# Shaping a nanobody against a DUF2218 protein

The target was a DUF2218 domain-containing protein from Actinomycetes.

Target sequence: MSSVSSVTTERPARYGKQLVGHLGRRAGGEWSAETESGWVQLGDMGRAELTAETDTLVLQVFGPDAETIERLEQVVGRHLVRFGAKDELAVAWVRDDGTPGTEQRFSDPEPVQAG

Starting nanobody, numbered sequentially rather than by an antibody scheme: EVQLVESGGGLVQAGGSLRLFCAASGFTFSSYIMAWLRQAPGKRREWVADISGDGSTNYADSVKDRFTISRDNAKNTVSLQMNSLKPEDTAIYFCARDAIRNLTGSARDELFYDYWGQGTQVTVSS

Structure prediction before any mutation:
């Protein structure tokens, strides 16, 4: 199963490289400046692929089932919106059957009250 | 259903010790990195320590040599021994599970965790 998001940005290759570098530190990954694309292996759950196009960063995640795809969307999308908070990046996913996936946008963490 | 239940929090004097426990259920515990994170009043949640399924550990610099994370894969528990406590350690402590299965690398970034306990309060008086 797969899910895809096309994220509008003036810096697709910069964010793509940053995302692969961050996620790949844990899991293995590679960014190619020559193709402006990369991948991250996300344990035994699945894989992410990232491609920089004109004004667009294309994200794709692959996994065995819908629950896993949802988890991969959340991991990839949350990190990208944090990196792109100043650009107000938002991520919306479309599953390979054409149905909507998850969405991510930056929000500040809620502070806790002292007990 | 994934459940994480923290316990062992309380009020302790500076220089004292406390041991936190986390009981986990609903998943293959040994396949996941488990972590403790904490949130002090008015601050962002911060990563404290994590432990992989094979027992490898990592610590934030602020707690290194004072805190020890451990796990018991047979009992599905994670513990945090906290020694030489300081008022700055006052926070709600959360047990969390890494969203990515079967990794050994530290998940220092809170955005990697997909399940959280409700937290246990630790208060260190001066």
């Amino acid at each position: 199963m797969s899910s895809v998001s096309s994220v509008t940005t003036e810096r697709p290759a910069r964010y793509g490289k940053q995302l692969v570098g961050h996620l790949g530190r844990r899991a293995g990954g590679e960014w190619s400046a020559e193709t402006e694309s990369g991948w991250v292996q996300l344990g035994d759950m699945g894989r992410a692929e990232l491609t920089a196009e004109t004004d667009t960063l294309v994200l794709q995640v692959f996994g065995p089932d819908a629950e896993t795809i949802e988890r991969l969307e959340q991991v990839v999308g949350r990190h990208l919106v944090r990196f792109g908070a100043k650009d107000e990046l938002a991520v919306a996913w479309v599953r390979d059957d054409g149905t909507p996936g998850t969405e991510q946008r930056f929000s500040d963490p809620e502070p806790v009250q002292a007990g | 259903e994934v459940q994480l239940v923290e316990s062992g929090g309380g009020l302790v004097q500076a220089g004292g010790s406390l041991r936190l426990f986390c009981a986990a259920s609903g998943f293959t515990f040994s396949s996941y990195i488990m972590a403790w994170l904490r949130q002090a009043p008015g601050k962002r949640r911060e990563w404290v320590a994590d432990i992989s399924g094979d027992g490898s550990t990592n610590y934030a610099d602020s707690v290194k040599d004072r805190f020890t994370i451990s796990r018991d894969n047979a009992k599905n528990t994670v513990s945090l021994q906290m020694n030489s406590l300081k008022p700055e350690d006052t926070a709600i402590y959360f047990c969390a599970r890494d969203a990515i299965r079967n990794l050994t690398g530290s998940a220092r970034d809170e955005l990697f965790y997909d399940y959280w306990g409700q937290g246990t309060q630790v208060t260190v008086s001066s």

Nothing here was measured in the lab: structures and binding effects alike are computational predictions.

## CDR3 and the target's helices

Step 1 was A99Y, in the nanobody's CDR3 loop, where alanine made a backbone hydrogen bond to target R71. The swap came out behind in the prediction. Tyrosine kept that bond, lay against target R71, Q74 and V75, and hydrogen bonded to R78, but contacts with target H22, G43 and V112 disappeared elsewhere. Making room for the ring may have shifted the rest of the binder.

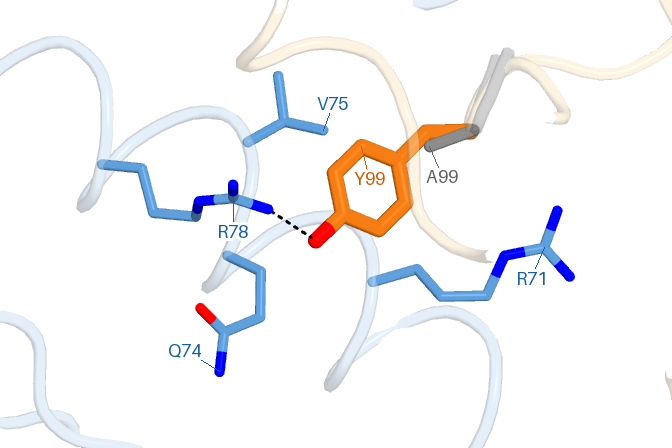
A99Y, with the old side chain in gray, the new one in orange and target R71, Q74, V75 and R78 in blue. Each close-up shows one of several predicted models, with close polar atoms joined by dashes; the text goes by what most predictions agree on, which may be fewer bonds.

Step 2, F112L, changed a phenylalanine nestled among target H22, L23, R26, V75 and H79. This was predicted to diminish binding. Leucine reached only R26 and H79, which suggests it was too small to fill the pocket between the helices.

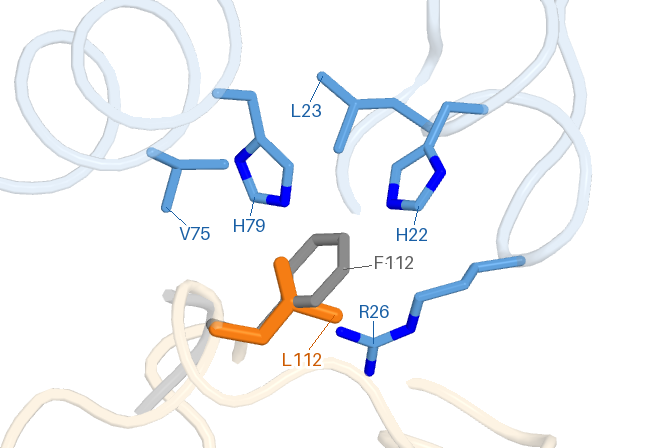
F112L among target H22, L23, R26, V75 and H79.

In step 3, Y113A replaced a tyrosine that only grazed target R78. The swap was predicted to be severely damaging, and the variant could not be placed reliably on the target. So faint a contact does not explain the loss, though the ring may have supported the loop's own shape.

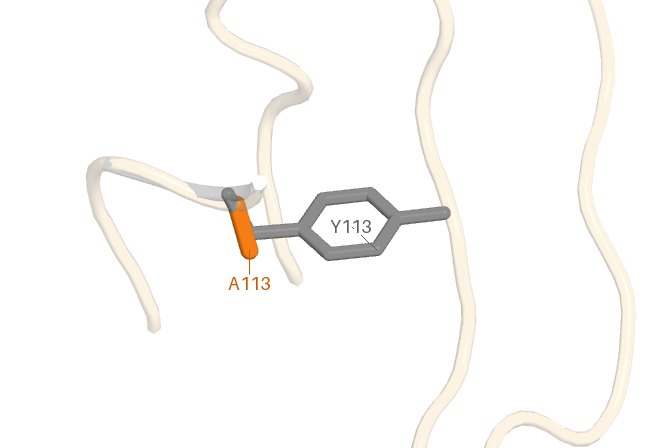
Y113A laid onto the template's pose, with no target residue near enough to draw.

Step 4 tried L111T, where leucine rested against target R78, H79 and R82. In the prediction, it fell behind the template, which was still the starting design. Threonine touched the same residues and added a hydrogen bond to R82, while binder R44 and D109 lost packing against target P109 and H79, respectively. A small polar group was probably a poor trade for leucine's nonpolar surface.

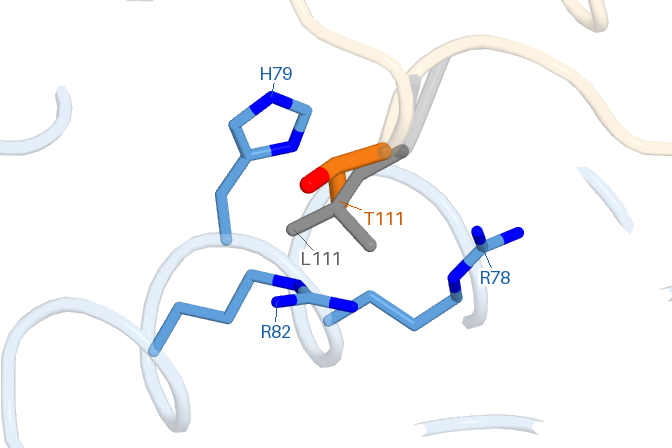
L111T beside target R78, H79 and R82.

Step 5 was A107Y, at an alanine lying against target R26. The predicted effect was to diminish binding. Tyrosine packed against target R25 and R26 and hydrogen bonded to their backbones, but the losses included binder G105's hydrogen bond to R26 and binder D114's salt bridge to target R71. The new contacts seem to have cost more than they supplied.

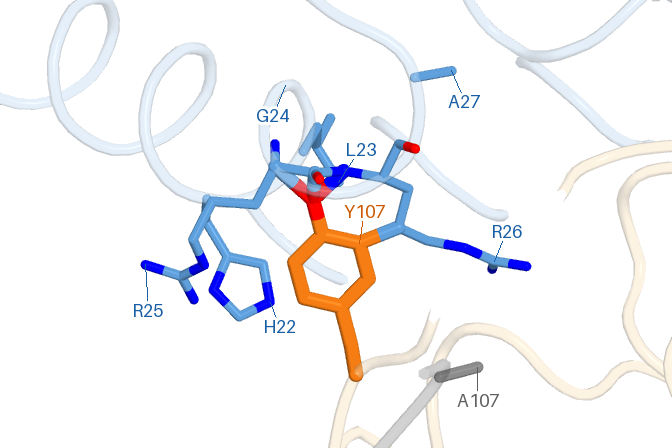
A107Y along the target stretch from H22 to A27.

Step 6, F112W, returned to the phenylalanine surrounded by target H22, L23, R26, V75 and H79. It was predicted to boost binding and became the template. Tryptophan gave up H22 but kept the others, reached target L42 and hydrogen bonded to H79. Its larger ring likely filled the pocket more completely.

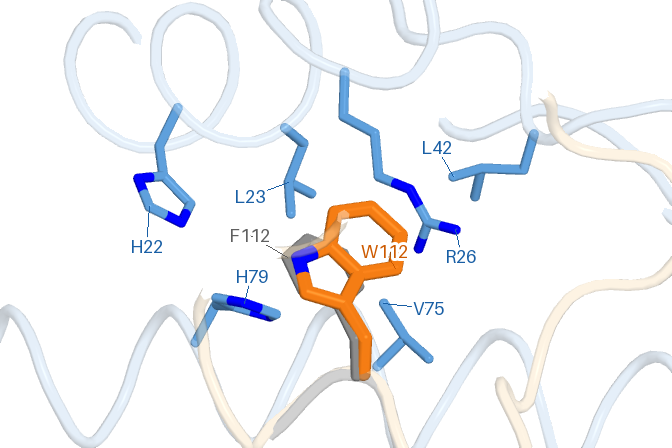
F112W among target H22, L23, R26, L42, V75 and H79.

## Around target R26 and the adjoining pocket

In step 7, G105W replaced a glycine whose backbone hydrogen bonded to target R26. The variant came out behind the new template in the prediction. The bond survived and tryptophan leaned against R26, but binder L103 lost touch with target A27. This stretch of loop may need glycine's flexibility or small size.

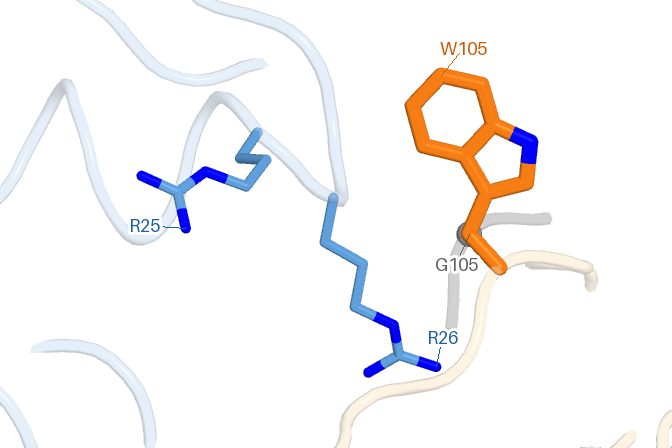
G105W next to target R25 and R26.

Step 8 applied A107Y to the template carrying W112, again replacing the alanine against target R26. It was predicted to be damaging here too. This time tyrosine merely brushed target H22, R25 and R26, and backbone hydrogen bonds from binder A99 to target R71 and binder G105 to target R26 were lost. Together, the two attempts suggest that a ring here disturbs the loop's seating.

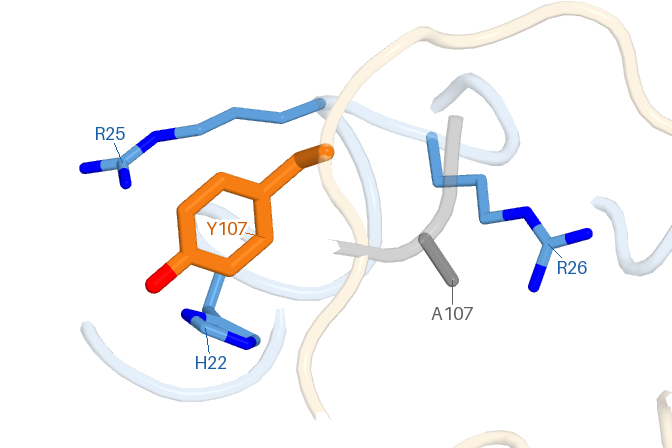
A107Y near target H22, R25 and R26.

Step 9 was W112M. The tryptophan contacted target L23, R26, L42, V75 and H79, with a hydrogen bond to the last. Methionine was predicted to diminish binding. It retained only packing with V75 and H79, so a flexible hydrophobic chain apparently could not stand in for a broad ring.

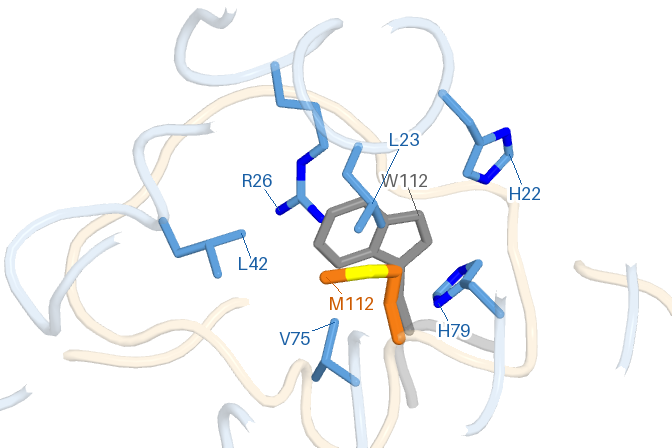
W112M with target H22, L23, R26, L42, V75 and H79.

Step 10, T104P, altered a threonine with no consistent contact to the target. It came out ahead in the prediction and joined F112W in the template. The backbones of binder L103 and P104 now hydrogen bonded to target R26, replacing the bond from G105, and binder L111 gained a backbone bond to target R78. Proline restricts backbone motion, and it may have held the loop in a shape that suited R26.

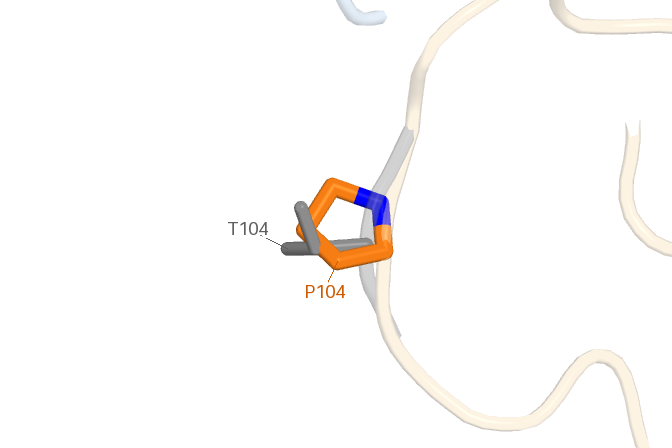
T104P, with no target residue close enough to be drawn.

## The target's D44 loop and the surface around H79

Step 11 tried R101Y, at an arginine that formed a salt bridge with target D44 and lay against M45. The prediction put this variant behind the template. Tyrosine kept the M45 contact but could not pair its charge with D44, the likeliest cause of the decline. Backbone bonds to target A114 and G115 also went, while binder D114 regained its salt bridge to target R71.

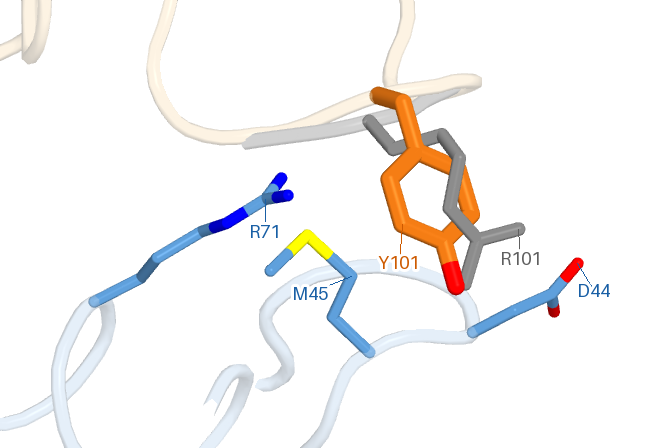
R101Y with target D44, M45 and R71.

Step 12 was L111Y, where leucine touched target R78, H79 and R82 and bonded to R78 through its backbone. Predicted to be advantageous, the swap was carried forward with T104P+F112W. Tyrosine covered the same residues without that bond, and framework residue Q39 gained contact with target V112. Binder E110's salt bridge to target R82 was lost, as were the backbone bonds to target A114 and G115.

These contacts do not readily explain the gain. A flat ring may suit the arginine and histidine surfaces better than leucine does, which would also fit the result with the smaller threonine.

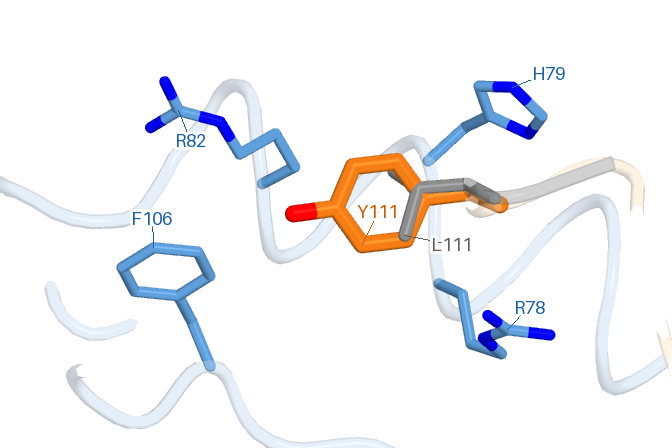
L111Y beside target R78, H79, R82 and F106.

Step 13, W112F, restored the original residue where tryptophan now touched target L23, R26, L42, V75 and H79. This was predicted to diminish binding sharply. Phenylalanine fell short of L42, and binder P104 lost its bond to R26. Gains elsewhere, including a salt bridge from binder R44 to target D108, did not compensate. Of the residues tried at 112, only tryptophan reached L42, again pointing to pocket filling.

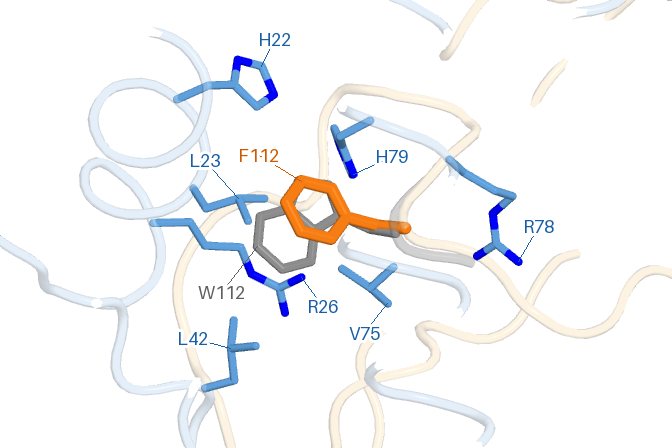
W112F amid target residues including L23, R26, L42, V75 and H79.

## CDR3 along target H22, R26 and R71

In step 14, D109Y replaced an aspartate that hydrogen bonded to target H22 and H79 and sat against the latter. The variant came out far behind in the prediction, with no dependable binding arrangement. A compact carboxylate linking both histidines is probably hard to mimic with a bulky ring.

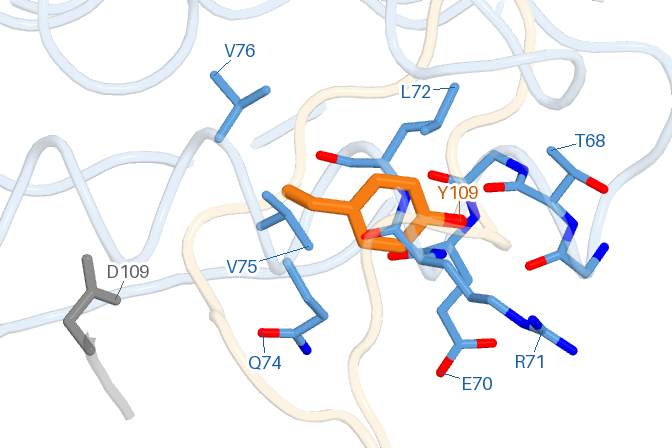
D109Y laid onto the template's pose, with target residues E67 through V76.

Step 15 was S106D, at a serine in only glancing contact with target R26. It was predicted to be damaging. Aspartate engaged R26 no more firmly despite their opposite charges, although binder D109 gained a salt bridge to target R82. The contacts leave this result unexplained.

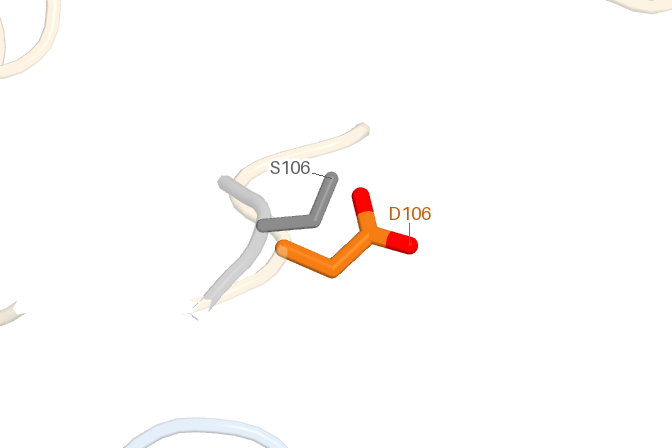
S106D, with no target residue near enough to appear.

Step 16, L103D, changed a leucine that rested on target R26 and A27 and made a backbone hydrogen bond to R26. The swap was predicted to be highly damaging, and no trustworthy model of the complex emerged. Leucine was probably covering alanine and the nonpolar stem of arginine, a poor setting for a charged group.

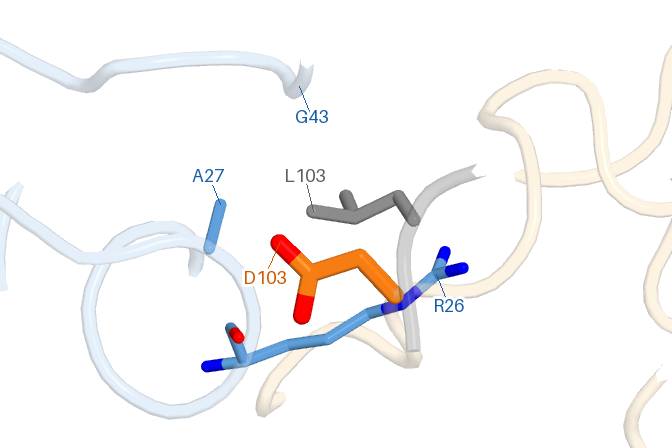
L103D laid onto the template's pose, with target R26, A27 and G43.

Step 17 tried D114H, at an aspartate that by now only skimmed target R71. In the prediction it landed far behind. Histidine packed against R71, while binder I100 lost contact with target V75. The negative charge may have mattered even without a steady salt bridge, perhaps by easing repulsion between target R71 and nearby binder R97.

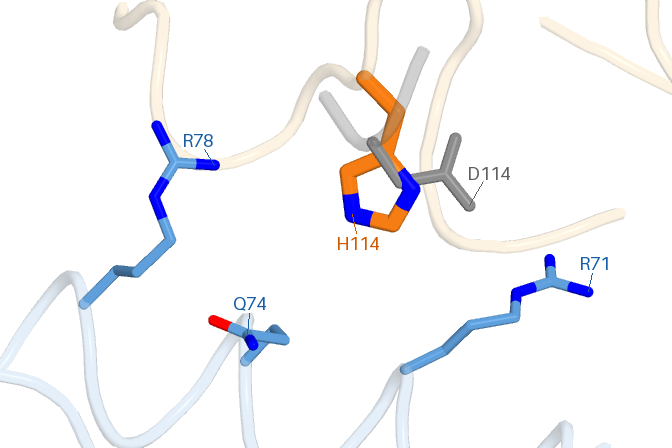
D114H near target R71, Q74 and R78.

## The whole interface

The best design was T104P+L111Y+F112W. It came out far ahead of the starting nanobody in the prediction, with a confidently modelled interface.

Final sequence: EVQLVESGGGLVQAGGSLRLFCAASGFTFSSYIMAWLRQAPGKRREWVADISGDGSTNYADSVKDRFTISRDNAKNTVSLQMNSLKPEDTAIYFCARDAIRNLPGSARDEYWYDYWGQGTQVTVSS

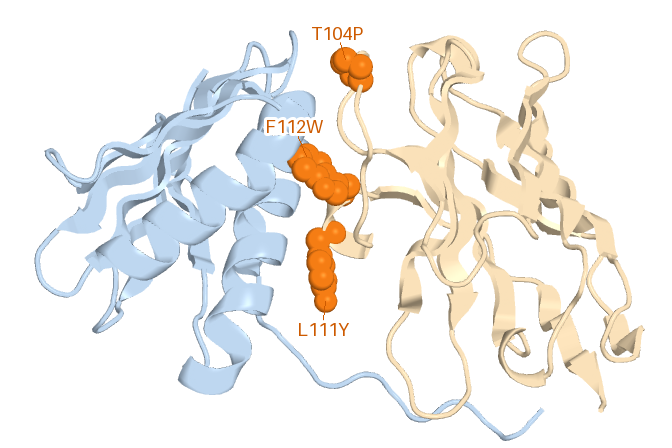
The final complex, with the target in pale blue, the binder in pale orange and the side chains changed by T104P+L111Y+F112W as orange spheres.

Against this target, the predictions favored an interface carried mainly by CDR3. They preferred tryptophan at binder position 112, in the pocket lined by target L23, R26, L42, V75 and H79, and tyrosine at 111, against target R78, H79 and R82. Around target R26, they favored a nonpolar leucine at 103 and a proline at 104, both offering backbone hydrogen bonds.

They also favored keeping the binder's charges where the target complemented them: R101 at target D44, D109 between target H22 and H79, and D114 near target R71. Binder Y113 was worth retaining despite its sparse contact.

The changes to avoid, by these predictions, were large aromatics at 99, 105 and 107, smaller side chains at 111 to 113, and aspartate at 103 or 106, even with an arginine nearby. Extra local contacts tended not to pay when they appeared to unsettle the rest of the loop.